# An antibody Fv against a Roseibium sulfurtransferase

The target was a rhodanese-related sulfurtransferase from Roseibium. The binding site lay across two helical stretches and their neighbouring loops, where hydrophobic side chains sat among charged ones.

Target sequence: MIPRKDFQRINVQTARELASRDDVLIIDVRDVKAYKKQHIPEARNVSINNLAAILDSAPRDMPVLIYCYRGYASQDYARAFSDFRFQEVYSLDGGYDAWHQSEIEAQDLDAQDLTLKTMALV

Starting Fv sequences: VH: QVQLVQSGAEVQKPGASVKVSCKASGYTFTNHPMNWVRQATGQGLEWMGWMFPEIDRAGYAQKFQGRVTLTRNTSISTAYMELTSLRSEDTAVYYCATAFIIDPDLGIAYVYWGQGTLVTVSS VL: DIQLTQSPSSLSASVGDSVTITCRASQGIHKSLAWYQQRPGKVPEVLIYAADKLQSGVPSRFSGSGSGTDFTLTISSLQPEDVATYYCQKPGITYWTFGQGTRLEIK

Modelled complex:
Amino acid sequence: MIPRKDFQRINVQTARELASRDDVLIIDVRDVKAYKKQHIPEARNVSINNLAAILDSAPRDMPVLIYCYRGYASQDYARAFSDFRFQEVYSLDGGYDAWHQSEIEAQDLDAQDLTLKTMALV
Amino acid sequence: QVQLVQSGAEVQKPGASVKVSCKASGYTFTNHPMNWVRQATGQGLEWMGWMFPEIDRAGYAQKFQGRVTLTRNTSISTAYMELTSLRSEDTAVYYCATAFIIDPDLGIAYVYWGQGTLVTVSS
Amino acid sequence: DIQLTQSPSSLSASVGDSVTITCRASQGIHKSLAWYQQRPGKVPEVLIYAADKLQSGVPSRFSGSGSGTDFTLTISSLQPEDVATYYCQKPGITYWTFGQGTRLEIK
Repeated sequence: MIPRKDFQRINVQTARELASRDDVLIIDVRDVKAYKKQHIPEARNVSINNLAAILDSAPRDMPVLIYCYRGYASQDYARAFSDFRFQEVYSLDGGYDAWHQSEIEAQDLDAQDLTLKTMALV
Repeated sequence: QVQLVQSGAEVQKPGASVKVSCKASGYTFTNHPMNWVRQATGQGLEWMGWMFPEIDRAGYAQKFQGRVTLTRNTSISTAYMELTSLRSEDTAVYYCATAFIIDPDLGIAYVYWGQGTLVTVSS
Repeated sequence: DIQLTQSPSSLSASVGDSVTITCRASQGIHKSLAWYQQRPGKVPEVLIYAADKLQSGVPSRFSGSGSGTDFTLTISSLQPEDVATYYCQKPGITYWTFGQGTRLEIK
């Protein structure tokens, strides 16, 4: 029998590292409007209406990253995946708000770095 | 109108098993998880577990793992809770309850309750 | 796991009084908290959801407040029919958590 494994709460830096892997199921539990406007690349939009199908069909050894707006509702969904014996389940603290802010900061640093490299060539 | 109607009171001896039924109406049975909660006389509410009727899969509170089995029959919109190896401490009113998610971002739900089923475990 | 601690465990008050019951969560839950009333011999019924939203049909003398970890149910102008045990709950699709309850009696 496969044992139940508790989900883990992770910060945005760990989530970005996790999401860069090819074998991760990324789940967005925000409303459809928010998801369609902007979401983590490769994320699937999940609600109570399609949760059962995903819990039934997805491989239990596949890592799962779950996020909402701020990291509260995603913990409820993560508990569901743990109850269904998914072995590697994560909830993103700070939710999409934290993820989006980290992308903004990463873009600003990349722009600054390119500027510095251009200046060094002179 | 959402309605959950449970089976009648049970009297059991220690070591026996009990199976409580919960018939749902007024909504699509397979779209909502069914939860089970118990309450010993004069005590608080204790969540036992939940199950998804569409896929016949369940999750259990740690205290009840191994003694509780949650099942359903979708053709008659009925959920079941079976508790084994009964002890006197299992004497309680057992409720089925279903949650309607109001705010999926915050996980906020409204809950409809069955009328309760008294299970008495006595020598 | 989230735990909810209510206080007081019981209280006794007179008709017309204002009473306050508190619920503390072991970690931040934003406004994901409900309050229930259970009258003697009856099933639990929702009074308040989303910490401060009054359920339809519930008298306006009931109110809820709070966010994060500290939540309050207030009953103003207490009535005889308010004799009950009151519970806070963290709802969700899994792992419902209940406070231990607060028994309210009328003198």

Binder residues carry the prefix H: (heavy chain) or L: (light chain), target residues have none, and numbering is sequential along each chain. All structures and binding outcomes were computational predictions, with no experimental measurement behind them. Each candidate was built on and compared with the best design so far, called the baseline.

In the starting model, CDR-H2 lay against the target around A52, L55 and F84, with a salt bridge from H:R57 to D56. CDR-L3 met the helix bearing D76, Y77 and R79, while CDR-H3 reached Y69.

## The third loops at D76 and D83

The first candidate, H:G107S/L:I93L, ranked better than the starting design and became the baseline. In CDR-H3, glycine had only grazed A73 and D76, whereas serine packed against A73 and hydrogen-bonded to D76. In CDR-L3, leucine kept isoleucine's contacts with I48 and Y77 and made a backbone hydrogen bond to D76. H:L106 also settled against Y72. The added hydrogen bonding may have helped, although neither substitution could be credited alone.

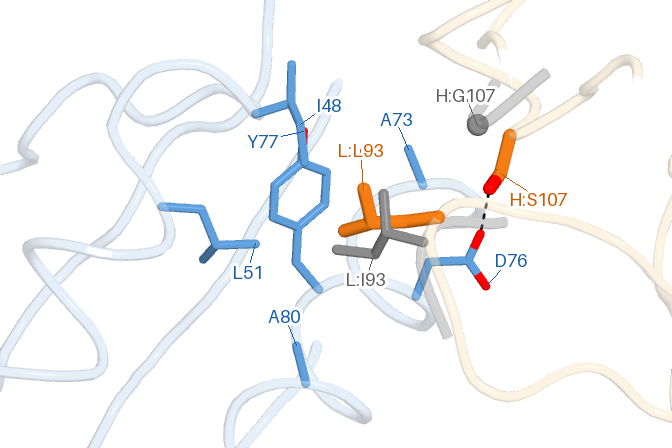
L:I93L and H:G107S near target I48, A73, D76 and Y77, with old side chains gray, new ones orange and target residues blue. Here and below, any dashes link polar atoms that lie close in one sampled model; only those that persist from model to model count as bonds in the text.

H:L106D/L:Y95R outperformed that baseline in silico and was carried forward. The CDR-H3 aspartate traded leucine's packing on Y72 for a salt bridge to R70. In CDR-L3, where tyrosine had rested on R79, arginine formed a salt bridge with D83, despite approaching the positively charged R4. Both substitutions thus placed a charge opposite its complement, a plausible source of the gain.

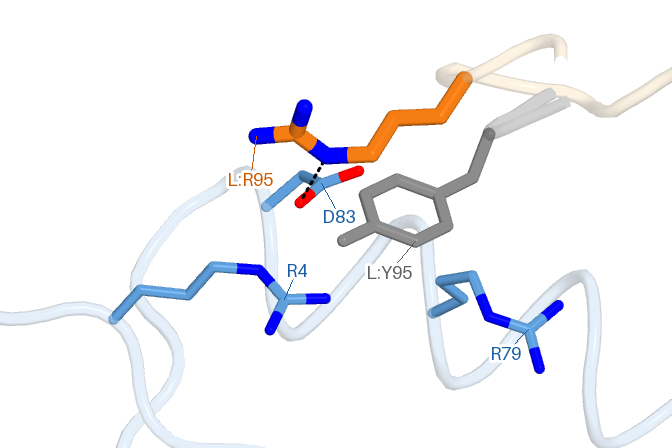
L:Y95R with target R4, R79 and D83.

## The CDR-H2 patch and its neighbours

H:F52I/L:R95Y ranked far worse and was discarded. In CDR-H2, the smaller isoleucine retained A52 and F84 but no longer reached L51 or L55. Tyrosine hydrogen-bonded to R4 and D83 in place of the salt bridge, and L:T94 lost its own hydrogen bond to D83. Reduced hydrophobic coverage, lost charge pairing or both could have been responsible.

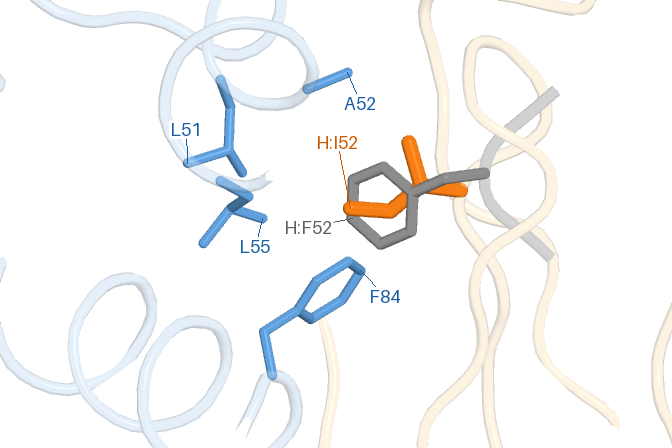
H:F52I with target L51, A52, L55 and F84.

With H:I55V/H:D106N, the ranking was essentially unchanged, and the baseline stayed. Valine, one carbon smaller, held A52 but gave up D56 and F84, while asparagine replaced the salt bridge to R70 with a hydrogen bond. Unless the two effects cancelled, neither the extra reach nor that charge was essential.

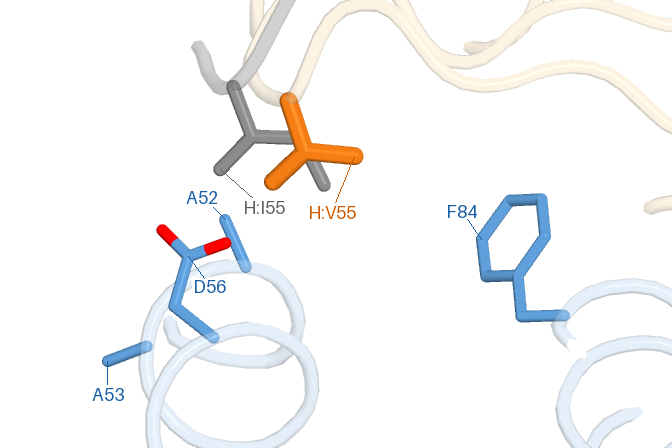
H:I55V beside target A52, A53, D56 and F84.

H:D105L/L:T94A weakened the modelled interaction and was not kept. Leucine in CDR-H3 lay against Y69 much as aspartate had. The clearer change was in CDR-L3, where alanine lost threonine's packing on A80 and D83 and, lacking a hydroxyl, its hydrogen bond to D83. This suggested a role for the threonine without isolating it.

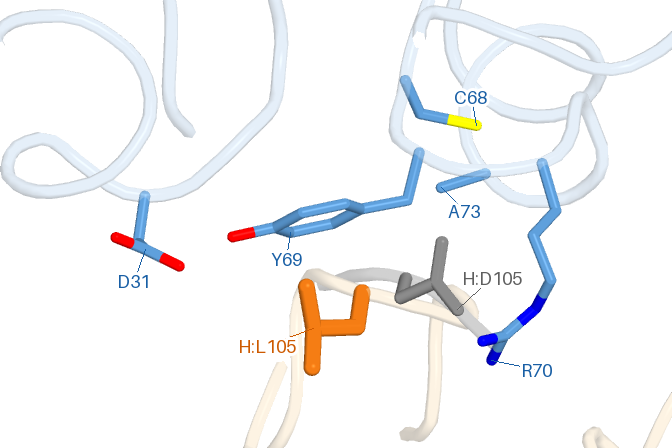
H:D105L among target D31, Y69, R70 and A73.

H:E54D/L:L93Q underperformed by a wide margin in silico and was dropped. In the baseline, H:E54 touched A52 and L:L93 sat against D76, Y77 and A80. The candidate could not be placed reliably on the target, so no new contacts were available to explain the result.

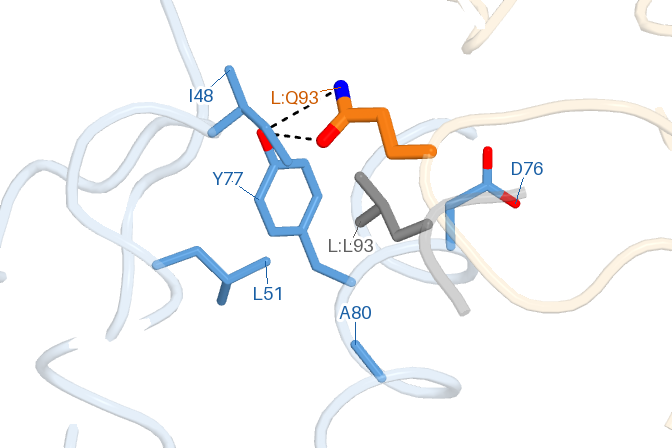
L:L93Q with target I48, L51, D76, Y77 and A80.

H:F52Y/L:R95Y ranked worse, leaving the baseline in place. The CDR-H2 tyrosine preserved an aromatic ring against A52, L55 and F84 but lost L51, and the CDR-L3 tyrosine scarcely reached D83. The penalty was smaller than when H:F52I accompanied the same light-chain substitution, suggesting that this patch suited a ring better than a smaller branched side chain.

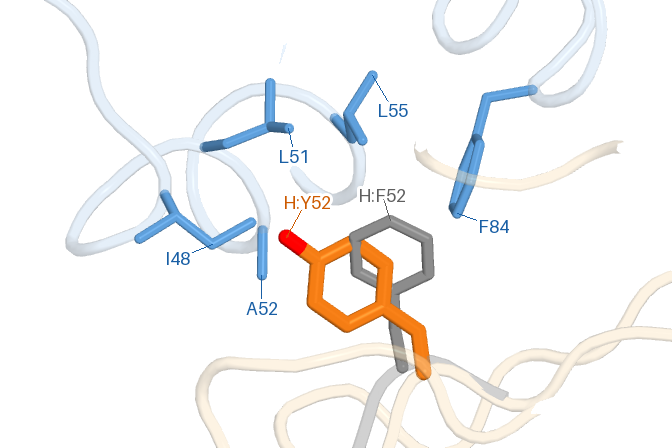
H:F52Y with target I48, L51, A52, L55 and F84.

## CDR-H3 and CDR-L3 along the Y72 helix

H:P104E/H:D106I/H:S107L strengthened the modelled interaction and became the baseline. Glutamate, like proline before it, made little contact. Isoleucine exchanged the R70 salt bridge for packing on Y72, and leucine lay against D76 instead of hydrogen-bonding to it. Elsewhere, H:I101 gained I48 and H:F52 lost L51. In this baseline H:D105 formed a salt bridge with R70 and hydrogen bonds to the backbone of R70 and A73. The loop may therefore have gained nonpolar packing while keeping a polar anchor.

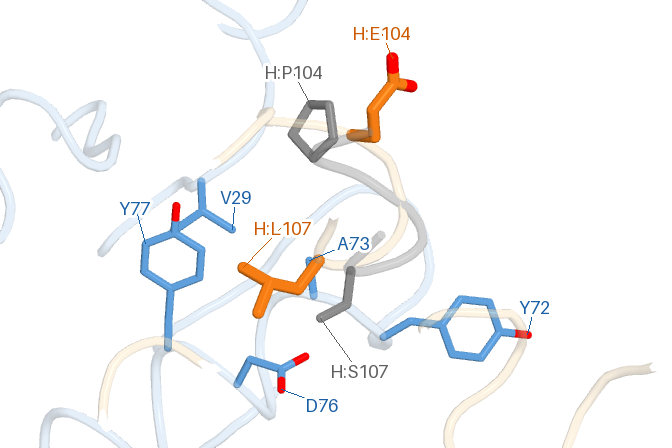
H:S107L and H:P104E near target V29, Y72, A73 and D76.

H:E54T/H:I55L/L:L93M ranked far below the new baseline and was set aside. Threonine lost glutamate's contact with A52, and leucine kept A52 and D56 but not F84. Methionine added I48 and D76 while giving up A80, and H:I101 came off I48. Gains at H:W50 and H:F52 apparently did not compensate, although these mixed changes identified no single cause.

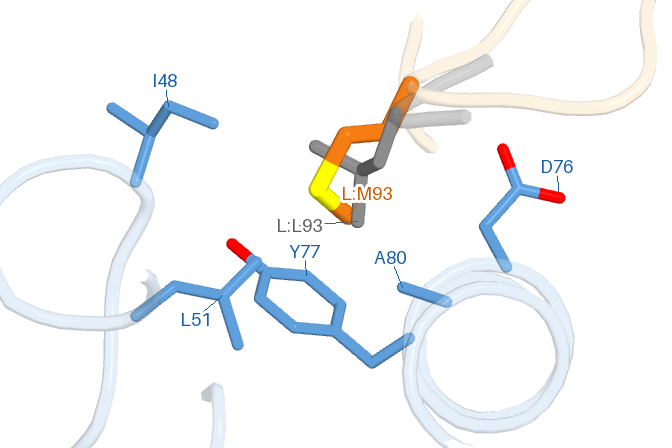
L:L93M among target I48, L51, D76, Y77 and A80.

The pair L:L93R/L:R95L was expected to hurt binding and was not retained. L:R93 lay along D76 and Y77 without leucine's contacts to L51 and A80, while L:L95 touched Q75 and R79 but could not form the D83 salt bridge. The binder also shifted, separating H:F52 from L55 and H:I55 from D56. A positive charge elsewhere in the loop seemed a poor substitute for one facing D83.

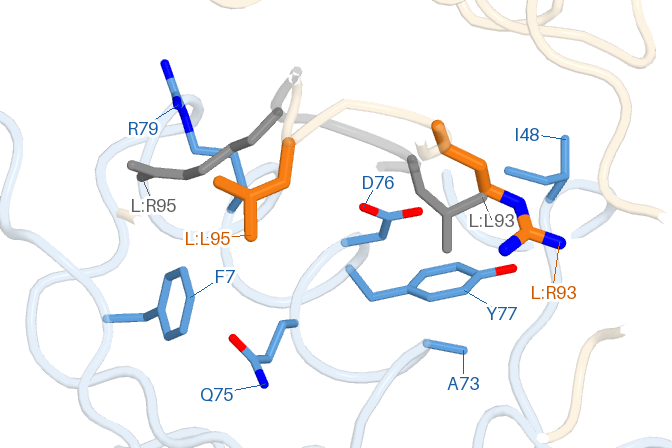
L:L93R/L:R95L near target Q75, D76, Y77 and R79, with the old binder superimposed on the new pose.

With H:E104M/L:K90H, the modelled interaction became much weaker, and the baseline stood. Methionine reached D31, where glutamate had made only marginal target contacts. In CDR-L3, however, lysine's salt bridge to D76 disappeared, and the shorter, mostly neutral histidine found no stable partner. CDR-H2 also lost contacts with L55 and F84. The missing charge pair was a likely contributor, though it was not tested separately.

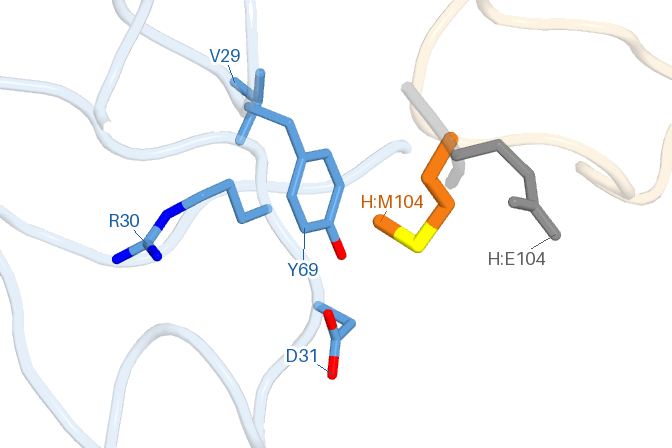
H:E104M with target V29, R30, D31 and Y69.

H:I106L/L:R95Y ranked far worse and was rejected. Leucine, although an isomer of isoleucine, only brushed Y72, and H:D105 lost its backbone hydrogen bond to A73. Tyrosine hydrogen-bonded to R4 and D83 but offered no salt bridge. Every candidate that removed L:R95 had underperformed, consistent with a useful charge there, although each also carried another substitution.

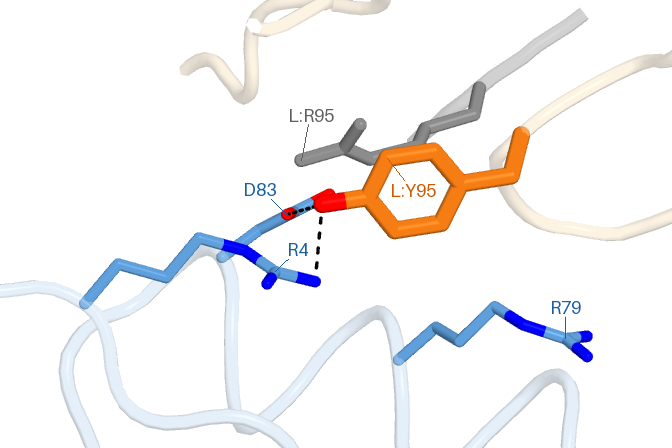
L:R95Y beside target R4, R79 and D83.

## The heavy chain at the R70 and I48 loops

H:I55Y/H:D105Q underperformed heavily in silico and was not adopted. The bulky tyrosine lay on A52 and A53, leaving D56 and F84. Glutamine kept Y69 but lost aspartate's salt bridge and hydrogen bonds around R70 and A73. Because H:I55V had shed the same contacts in an earlier candidate without an evident cost, the loss of the CDR-H3 anchor seemed the likelier explanation, although tyrosine's bulk could also have mattered.

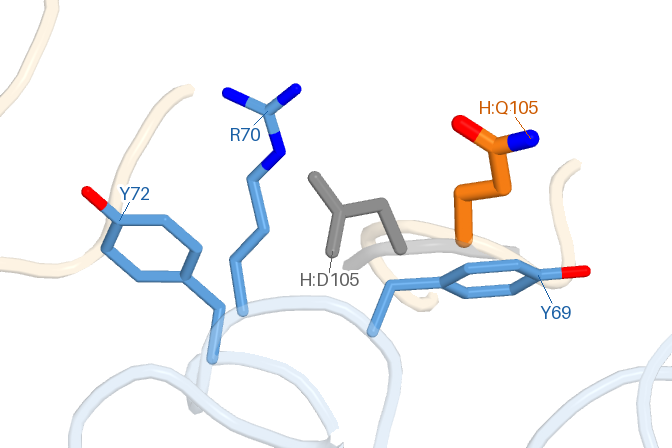
H:D105Q with target Y69, R70 and Y72.

H:P33R/H:D103E/H:E104K ranked about level with the baseline, which was retained. Arginine in CDR-H1 touched I48 as proline had. H:E103, longer than the aspartate it replaced, reached S47 and I48 and hydrogen-bonded to the I48 backbone, while H:K104 remained peripheral. L:L93 lost L51. Together, the added contacts and the charge reversal brought no clear predicted benefit.

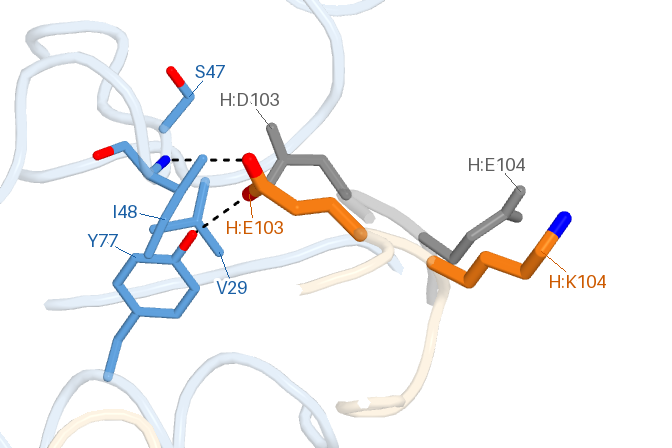
H:D103E/H:E104K near target V29, S47, I48 and Y77.

## The interface as a whole

The best design was the baseline established by H:P104E/H:D106I/H:S107L. It differed from the starting Fv by H:P104E/H:L106I/H:G107L/L:I93L/L:Y95R, ranked far better than that design, and had a confidently predicted interface.

Final Fv sequences: VH: QVQLVQSGAEVQKPGASVKVSCKASGYTFTNHPMNWVRQATGQGLEWMGWMFPEIDRAGYAQKFQGRVTLTRNTSISTAYMELTSLRSEDTAVYYCATAFIIDEDILIAYVYWGQGTLVTVSS VL: DIQLTQSPSSLSASVGDSVTITCRASQGIHKSLAWYQQRPGKVPEVLIYAADKLQSGVPSRFSGSGSGTDFTLTISSLQPEDVATYYCQKPGLTRWTFGQGTRLEIK

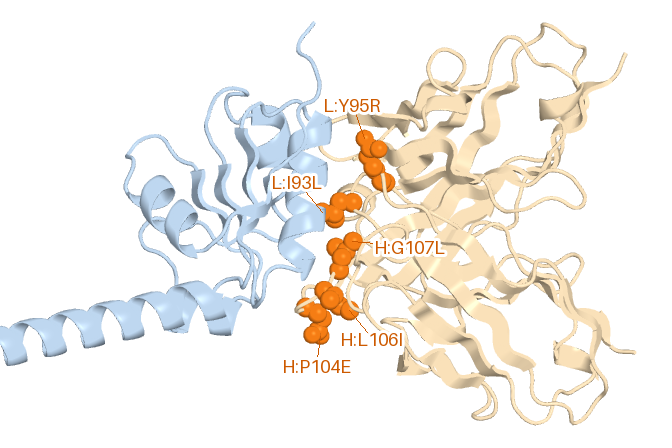
The final complex, with the target pale blue, the binder pale orange and side chains that differ from the start shown as orange spheres.

Because substitutions were always made in combination, the preferences at single positions remained inferences. The predictions favored complementary charges at specific sites: L:K90 against D76, L:R95 against D83 and H:D105 against R70, supported by the hydroxyl of L:T94 at D83. The salt bridge from H:R57 to D56 was also present in the best design, but that residue was never varied.

Around these anchors, the models favored hydrophobic packing: an aromatic H:F52 over A52, L55 and F84, a leucine at L:93 against L51, Y77 and A80, and aliphatic H:I106 and H:L107 against Y72 and D76. Valine at H:55 and either charge at H:104 appeared tolerable. The predictions argued against neutralizing the anchors, removing the ring at H:52 or placing a polar side chain at L:93, and new contacts elsewhere generally did not make up for such losses.